# Nanobody mutations against a Collinsella DNA methyltransferase

Target, a Collinsella DNA methyltransferase or one domain of it: MGKVLDEDLVYEILSVVAEIPAGCVASYGQIARLIGREKNSRLVGAVLSEADRYGDYPCHRVVNHAGRLAPNFPDQRALLTEEGVAFRDNGCVDMKKHQWNE

Starting nanobody (VHH): QVQLQESGGGLVQAGGSLRLSCTTSGLTISIAIVSWFRQAPGEEREFVGAIIVRKDKTDYADSVKGRFTISRDNAKNTFYLQMNSLKTEDTAVYYCAASERPSSYSYSSKVYWGQGTQVTVSS

In silico complex, binder last:
Amino acid sequence: MGKVLDEDLVYEILSVVAEIPAGCVASYGQIARLIGREKNSRLVGAVLSEADRYGDYPCHRVVNHAGRLAPNFPDQRALLTEEGVAFRDNGCVDMKKHQWNE
Amino acid sequence: QVQLQESGGGLVQAGGSLRLSCTTSGLTISIAIVSWFRQAPGEEREFVGAIIVRKDKTDYADSVKGRFTISRDNAKNTFYLQMNSLKTEDTAVYYCAASERPSSYSYSSKVYWGQGTQVTVSS
Repeated sequence: MGKVLDEDLVYEILSVVAEIPAGCVASYGQIARLIGREKNSRLVGAVLSEADRYGDYPCHRVVNHAGRLAPNFPDQRALLTEEGVAFRDNGCVDMKKHQWNE
Repeated sequence: QVQLQESGGGLVQAGGSLRLSCTTSGLTISIAIVSWFRQAPGEEREFVGAIIVRKDKTDYADSVKGRFTISRDNAKNTFYLQMNSLKTEDTAVYYCAASERPSSYSYSSKVYWGQGTQVTVSS
């Protein structure tokens, strides 16, 4: 159940997501900035919710700016833990250690 | 169709124990990730723990490490959350959730949720 999205924009976002290394995370705002659409971080979330229509992408590596996991993505933590990502006591990713350096 | 049903909740005194069950149907267990969450009234849903079946690996929130243990019984298609040394702050509705991940590189999955079971820890 998705919105009609500009396909060029979708692949632009997913191309950035595909570059996030295992063991790293990126924020929605970081991805929006990298594609030149800094004010449209909600657009990144919308694309990620539909990503499986376009292929297999490491969407689990995308978190909010504080490292908070997506509420409708219950295995996100398990997938990140497999990659060696550390979590703070509040359940957020340790962004100082794991935020992608782009 | 994949279905999950939690059971085993109830009222227990602080210091006591409960075992929750998450009974599954239609789930391909060998490739499942099963996670436990809890939610108290007026609070956000909180991760409790998870098992990655294909790796036989568990992970727990810091608040429950050493007190809670996830296990499973494949013959009964059931995952367990053993909760020991219970505290009043463990009071919540507990949910299980599952997804099927054939490999570490499979990112697309459907997510399935149970309906929840209430755990109340009295002082």

The site centred on the target's P74–D75 loop and the helix following it, which carried R77, A78, L79, T81 and E82. The starting nanobody met this region with its CDRs and framework, while CDR3 also reached target residues D56 to H60. Numbering is sequential along each chain rather than by an antibody scheme.

All structures and binding effects described here were computed, not measured. Each trial made one mutation in the nanobody and was compared with the parent sequence, the best design up to that point.

## 1. I33T

I33T in CDR1 was predicted to bind far more weakly. The isoleucine had packed against target D75 and L79, whereas the threonine variant had no reliable pose. Threonine is shorter and more polar, and probably could not reproduce isoleucine's fit against this surface. The mutation was dropped.

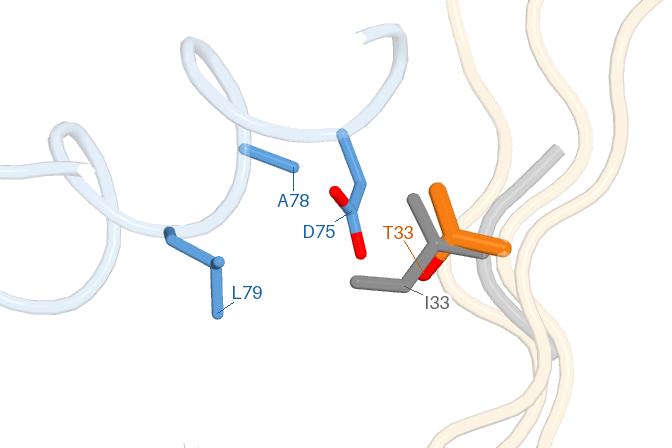
I33T near target D75, A78 and L79, with the old side chain in gray, the new one in orange and target residues in blue. In every panel, a dashed line is a polar contact in that particular model; the text counts only contacts that most of the models share.

## 2. S99Y

With S99Y in CDR3, predicted binding was much weaker, and the parent sequence stayed. Serine had hydrogen-bonded to target D75, but the variant could not be placed with confidence. Tyrosine carries its hydroxyl much farther from the backbone, so it probably could not preserve that short-range bond.

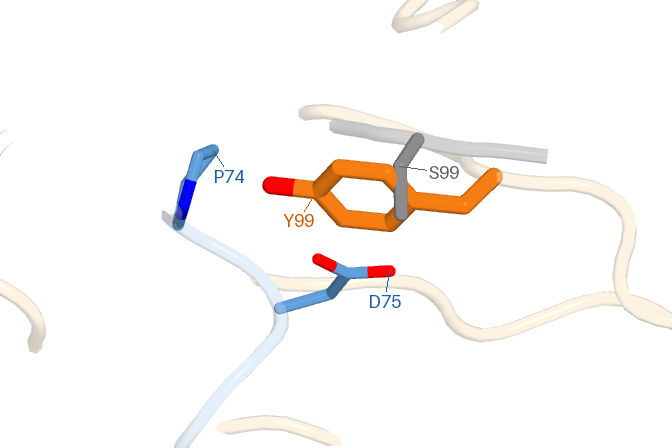
S99Y beside target P74 and D75.

## 3. R101D

R101D, also in CDR3, was predicted to bind more weakly and was discarded. Arginine had formed a salt bridge with target D75, while aspartate found no stable contact. The pose shifted, and binder Y107 left target D56, Y57 and P58. Losing the positive partner for D75 was the likely cause.

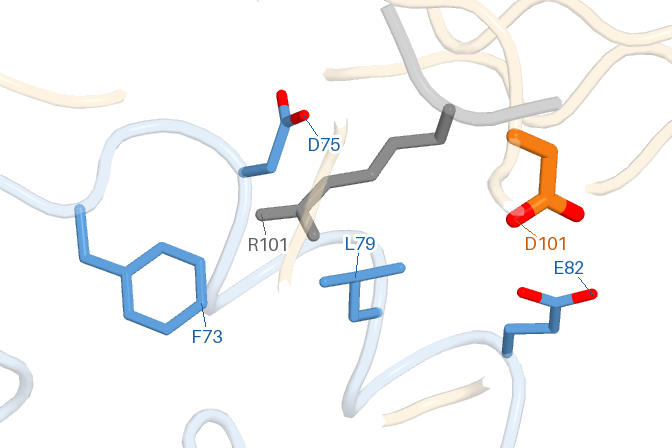
R101D with target F73, D75, L79 and E82.

## 4. S104R

Weaker binding was predicted for S104R in CDR3, so it was not kept. Serine and arginine both only grazed target E82, and the added positive charge produced no salt bridge. Elsewhere, binder R101 gained packing on target L79 and binder D59 lost packing on target T81. These changes did not clearly explain the result.

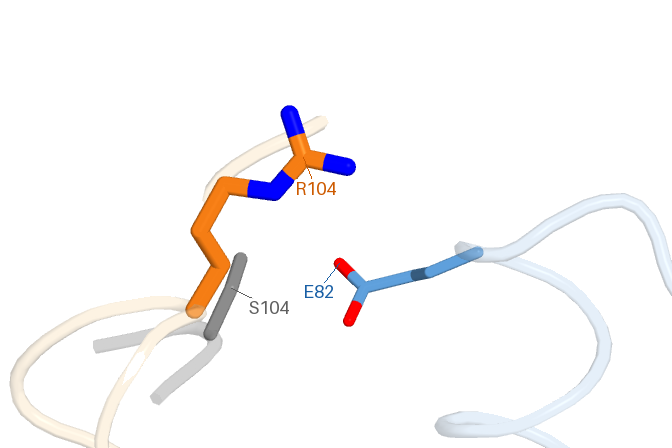
S104R near target E82.

## 5. I33M

The I33M variant was predicted to bind far more weakly and was rejected. Isoleucine's packing on target D75 and L79 gave way to an uncertain pose. Since flexible, nonpolar methionine fared poorly as well as threonine, the position seemed to need isoleucine's branched shape, beyond hydrophobicity alone.

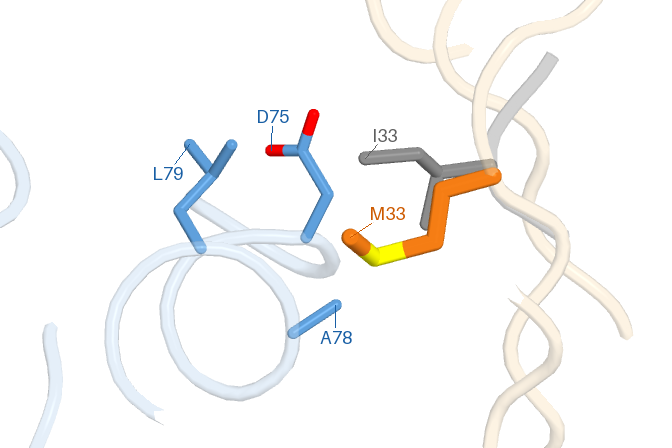
I33M laid onto the parent sequence's pose, with target D75, A78 and L79.

## 6. I52T

I52T in CDR2 was predicted to bind much more weakly, leaving the parent sequence unchanged. Isoleucine had rested against A78 and E82 on the target helix, and no dependable pose emerged with threonine. A close fit to the small alanine and the glutamate's carbon chain may have depended on isoleucine's particular size and shape.

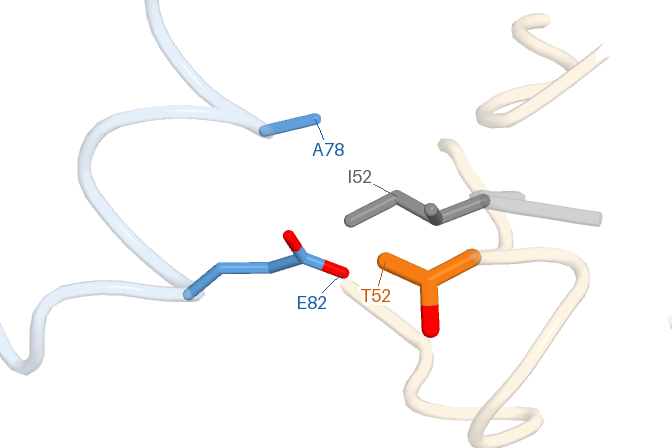
I52T beside target A78 and E82.

## 7. R101I

For R101I, the prediction was weaker binding, and arginine was retained. In place of the salt bridge to target D75, isoleucine merely brushed target L79. Binder Y107 gained target F73 but lost D56, P58 and H60. Even an uncharged replacement fell short, suggesting that the salt bridge itself mattered.

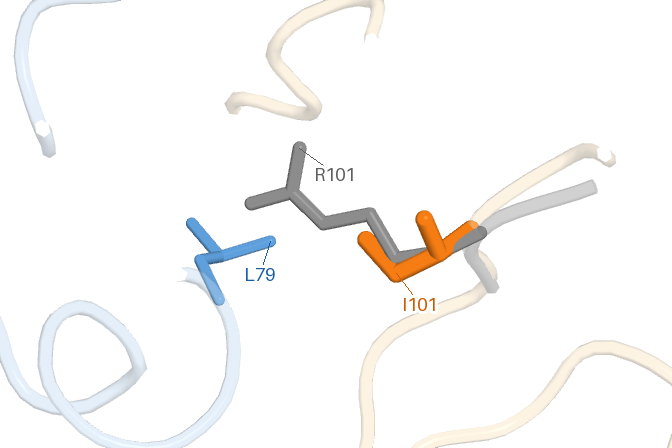
R101I near target L79, with the old binder laid onto the new pose.

## 8. S108G

S108G in CDR3 was predicted to bind about as tightly as the parent sequence and was not adopted. Serine had no persistent target contact, and glycine came only marginally into contact with target D52. Neighbouring binder Y107 exchanged target H60 for C59. The serine side chain apparently contributed little.

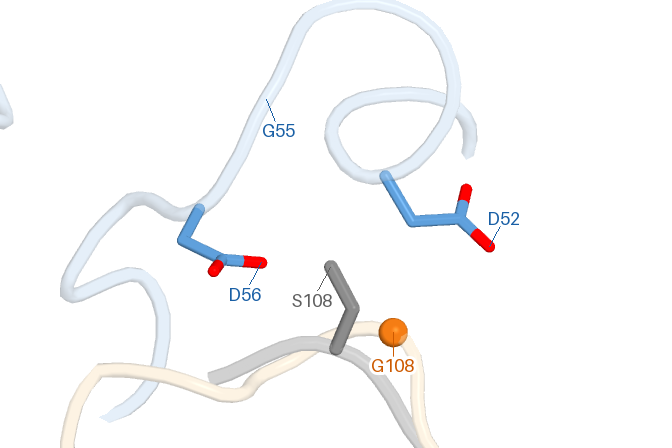
S108G with target D52, G55 and D56.

## 9. R101S

R101S was predicted to bind far more weakly and was set aside. The variant lacked the arginine that had paired with target D75, and its pose was unreliable. Acidic, nonpolar and small polar replacements had all lost ground, pointing to a need for arginine's reach and charge.

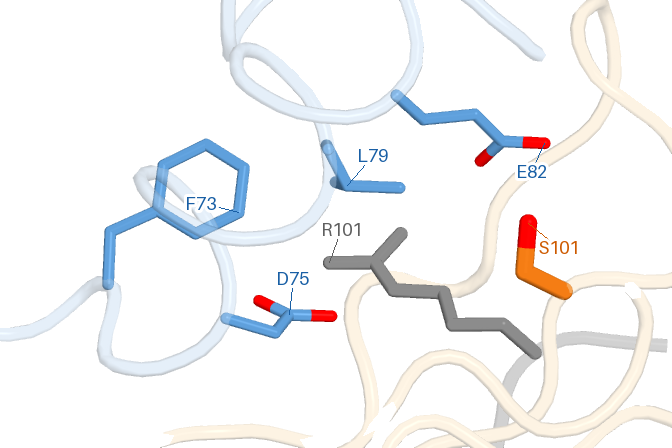
R101S with target F73, D75, L79 and E82.

## 10. Y107N

Y107N in CDR3 was predicted to bind more tightly and became the parent sequence. Tyrosine had packed on target D56, Y57, P58 and H60. Asparagine packed on target D52, D56 and Y57 and hydrogen-bonded to the backbone of target G55, while its own backbone bonded to D56. A compact amide probably suited this polar loop better than a ring because it could pair with exposed backbone.

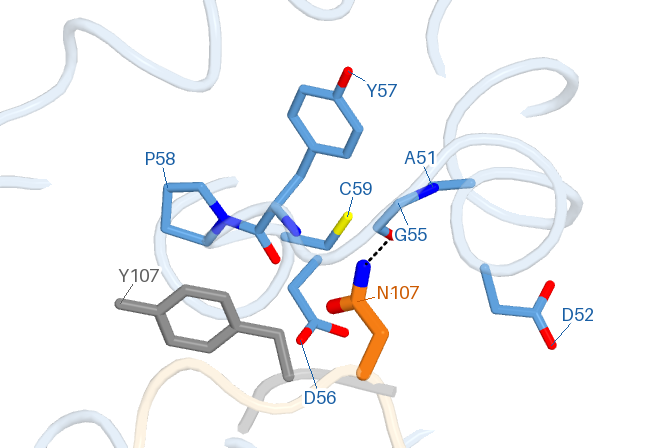
Y107N among target A51, D52, G55, D56, Y57, P58 and C59.

## 11. V111Y

Tighter binding was predicted when V111Y was added in CDR3, and it was carried forward with Y107N. Valine had packed only on target P74. Tyrosine kept that contact, reached target F73 and hydrogen-bonded to target D75, while binder Y105 gained packing on target R61. Combining a ring with a hydroxyl likely suited a loop where nonpolar residues lay beside a carboxylate.

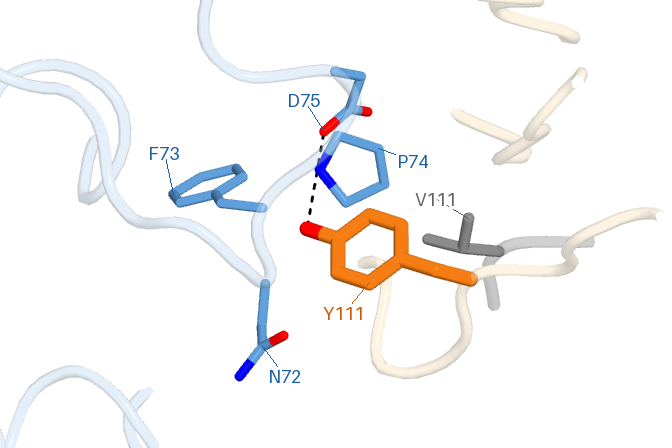
V111Y against target N72, F73, P74 and D75.

## 12. A97L

A97L, at the base of CDR3, was predicted to bind more tightly and joined Y107N and V111Y in the parent sequence. Both alanine and leucine packed on target P74, but the larger leucine may have filled the space around the proline more completely. Other contacts changed too: binder K57 gained a hydrogen bond to the backbone of target T81, while binder S104 lost one to target E82. The gain may therefore not have been purely local.

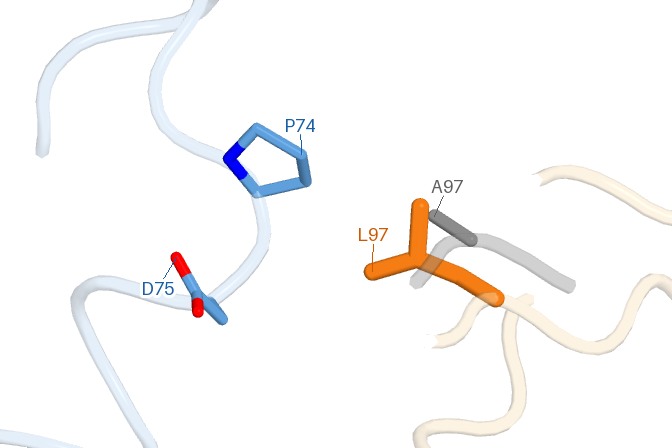
A97L next to target P74 and D75.

## 13. I52F

Predicted binding became far weaker with I52F, which was discarded. Phenylalanine packed on target A78 and E82 just as isoleucine had. However, binder R54 lost its salt bridge to E82, with binder K55 forming one instead, and binder S104 lost a hydrogen bond to target E83. The bulky ring may have disturbed its neighbours. Together with I52T, this suggested a narrow size tolerance.

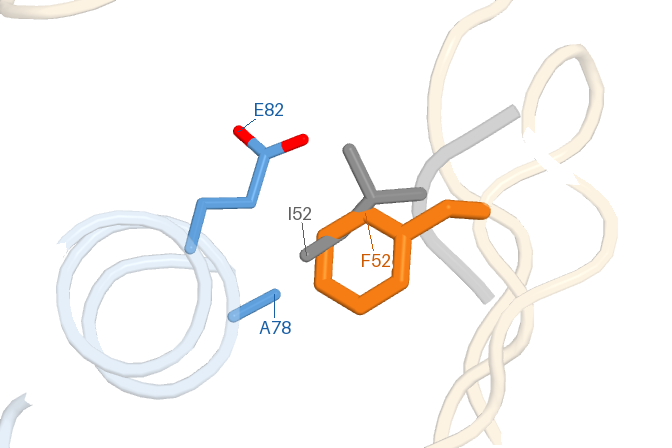
I52F beside target A78 and E82.

## 14. Y105L

Y105L in CDR3 left predicted binding essentially unchanged, and tyrosine stayed in the parent sequence. Tyrosine had packed on target D56, Y57, P58 and R61 and hydrogen-bonded to R61. Leucine kept only the packing on P58. Covering that proline may have been enough, with the other contacts adding little.

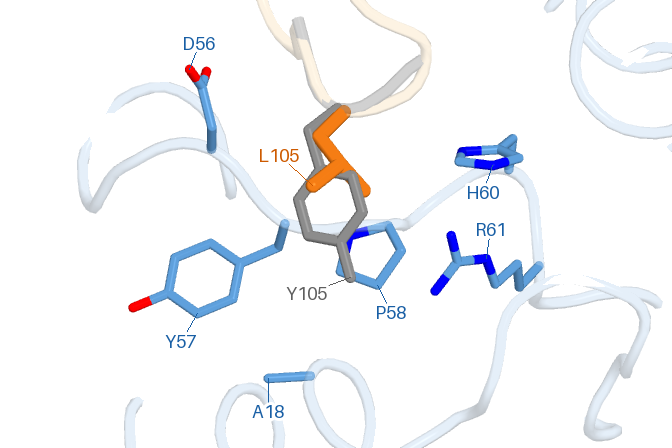
Y105L with target A18, D56, Y57, P58, H60 and R61.

## 15. D59W

The CDR2 mutation D59W was predicted to bind much more weakly and was not kept. Aspartate had formed a salt bridge with target R77 and had both hydrogen-bonded to and packed on target T81. No trustworthy pose was found with tryptophan, which removed the charge and added considerable bulk. Either change could have been responsible.

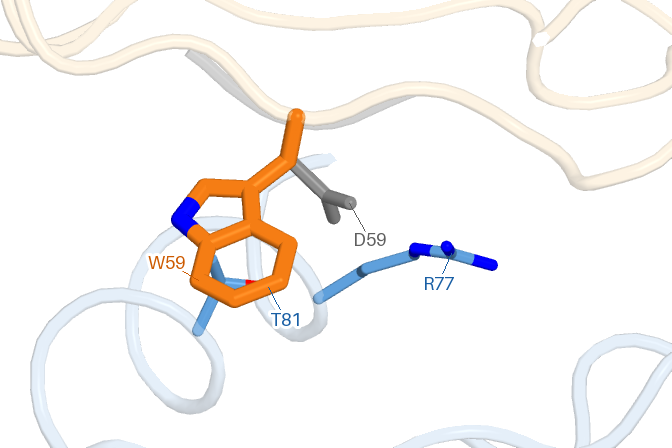
D59W laid onto the parent sequence's pose, with target R77 and T81.

## 16. Y105G

Y105G was predicted to bind more weakly and was dropped. Glycine lost tyrosine's contacts with target P58 and R61 and only skimmed D56 and Y57. The salt bridge from binder R101 to target D75 also disappeared. Since leucine had been tolerated, the position seemed to need a substantial side chain, either to cover P58 or to keep CDR3 from becoming too flexible.

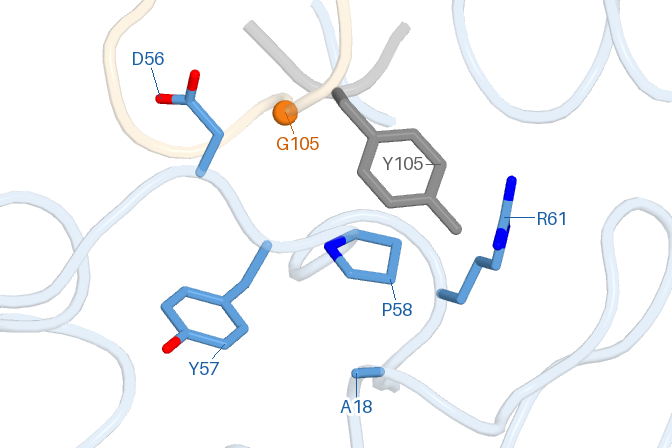
Y105G with target A18, D56, Y57, P58 and R61.

## 17. S99A

With S99A, the nanobody was predicted to bind far more weakly, so serine was retained. Alanine packed on target D75 but could not hydrogen-bond to it as serine had. Binder S104 also lost its bond to target E83, and binder Y105 lost contact with target R61. Together with S99Y, this suggested that a hydroxyl on a short side chain helped hold CDR3 in place.

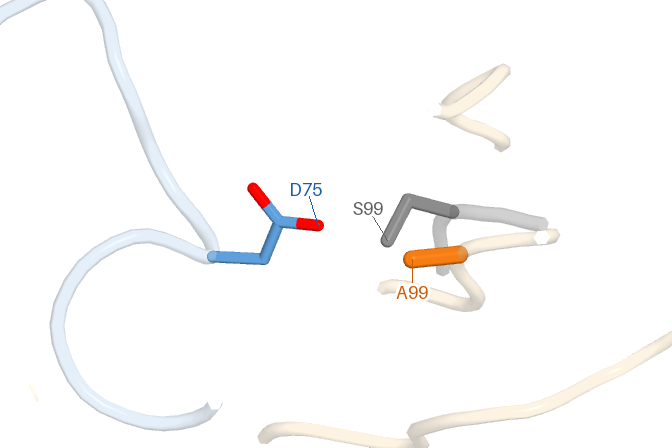
S99A beside target D75.

## Final design

The best design came from trial 12 and carried A97L, Y107N and V111Y. It was predicted to bind far more tightly than the starting nanobody, with a confidently modelled interface.

Final sequence: QVQLQESGGGLVQAGGSLRLSCTTSGLTISIAIVSWFRQAPGEEREFVGAIIVRKDKTDYADSVKGRFTISRDNAKNTFYLQMNSLKTEDTAVYYCLASERPSSYSNSSKYYWGQGTQVTVSS

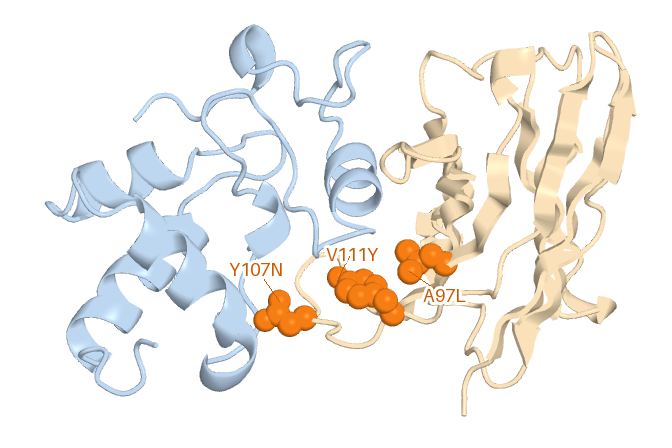
The final complex, with the target in pale blue, the binder in pale orange and side chains that differ from the start as orange spheres.

## What the target wants from a binder

The predictions favored surrounding target P74 with nonpolar surface, supplied by binder L97 and Y111 alongside the untested framework residues F37 and W113. Next to it, target D75 was best served by a short hydroxyl at binder position 99, arginine at 101 and the tyrosine hydroxyl at 111.

Along the target helix, the predictions favored isoleucine at binder positions 33 and 52, covering A78, L79 and E82. Binder D59 supplied a small acidic partner for target R77 and T81. Binder R54 paired with target E82, although it was never mutated. At the target's G55–P58 loop, a compact hydrogen-bonding asparagine was preferred at binder position 107, with tyrosine or leucine at 105 to cover P58.

The predictions argued against reshaping either isoleucine, replacing S99 or R101, putting a bulky aromatic at binder position 59, or reducing 105 to glycine. They also disfavored arginine at binder position 104, where a nearby target glutamate was not enough to produce a salt bridge.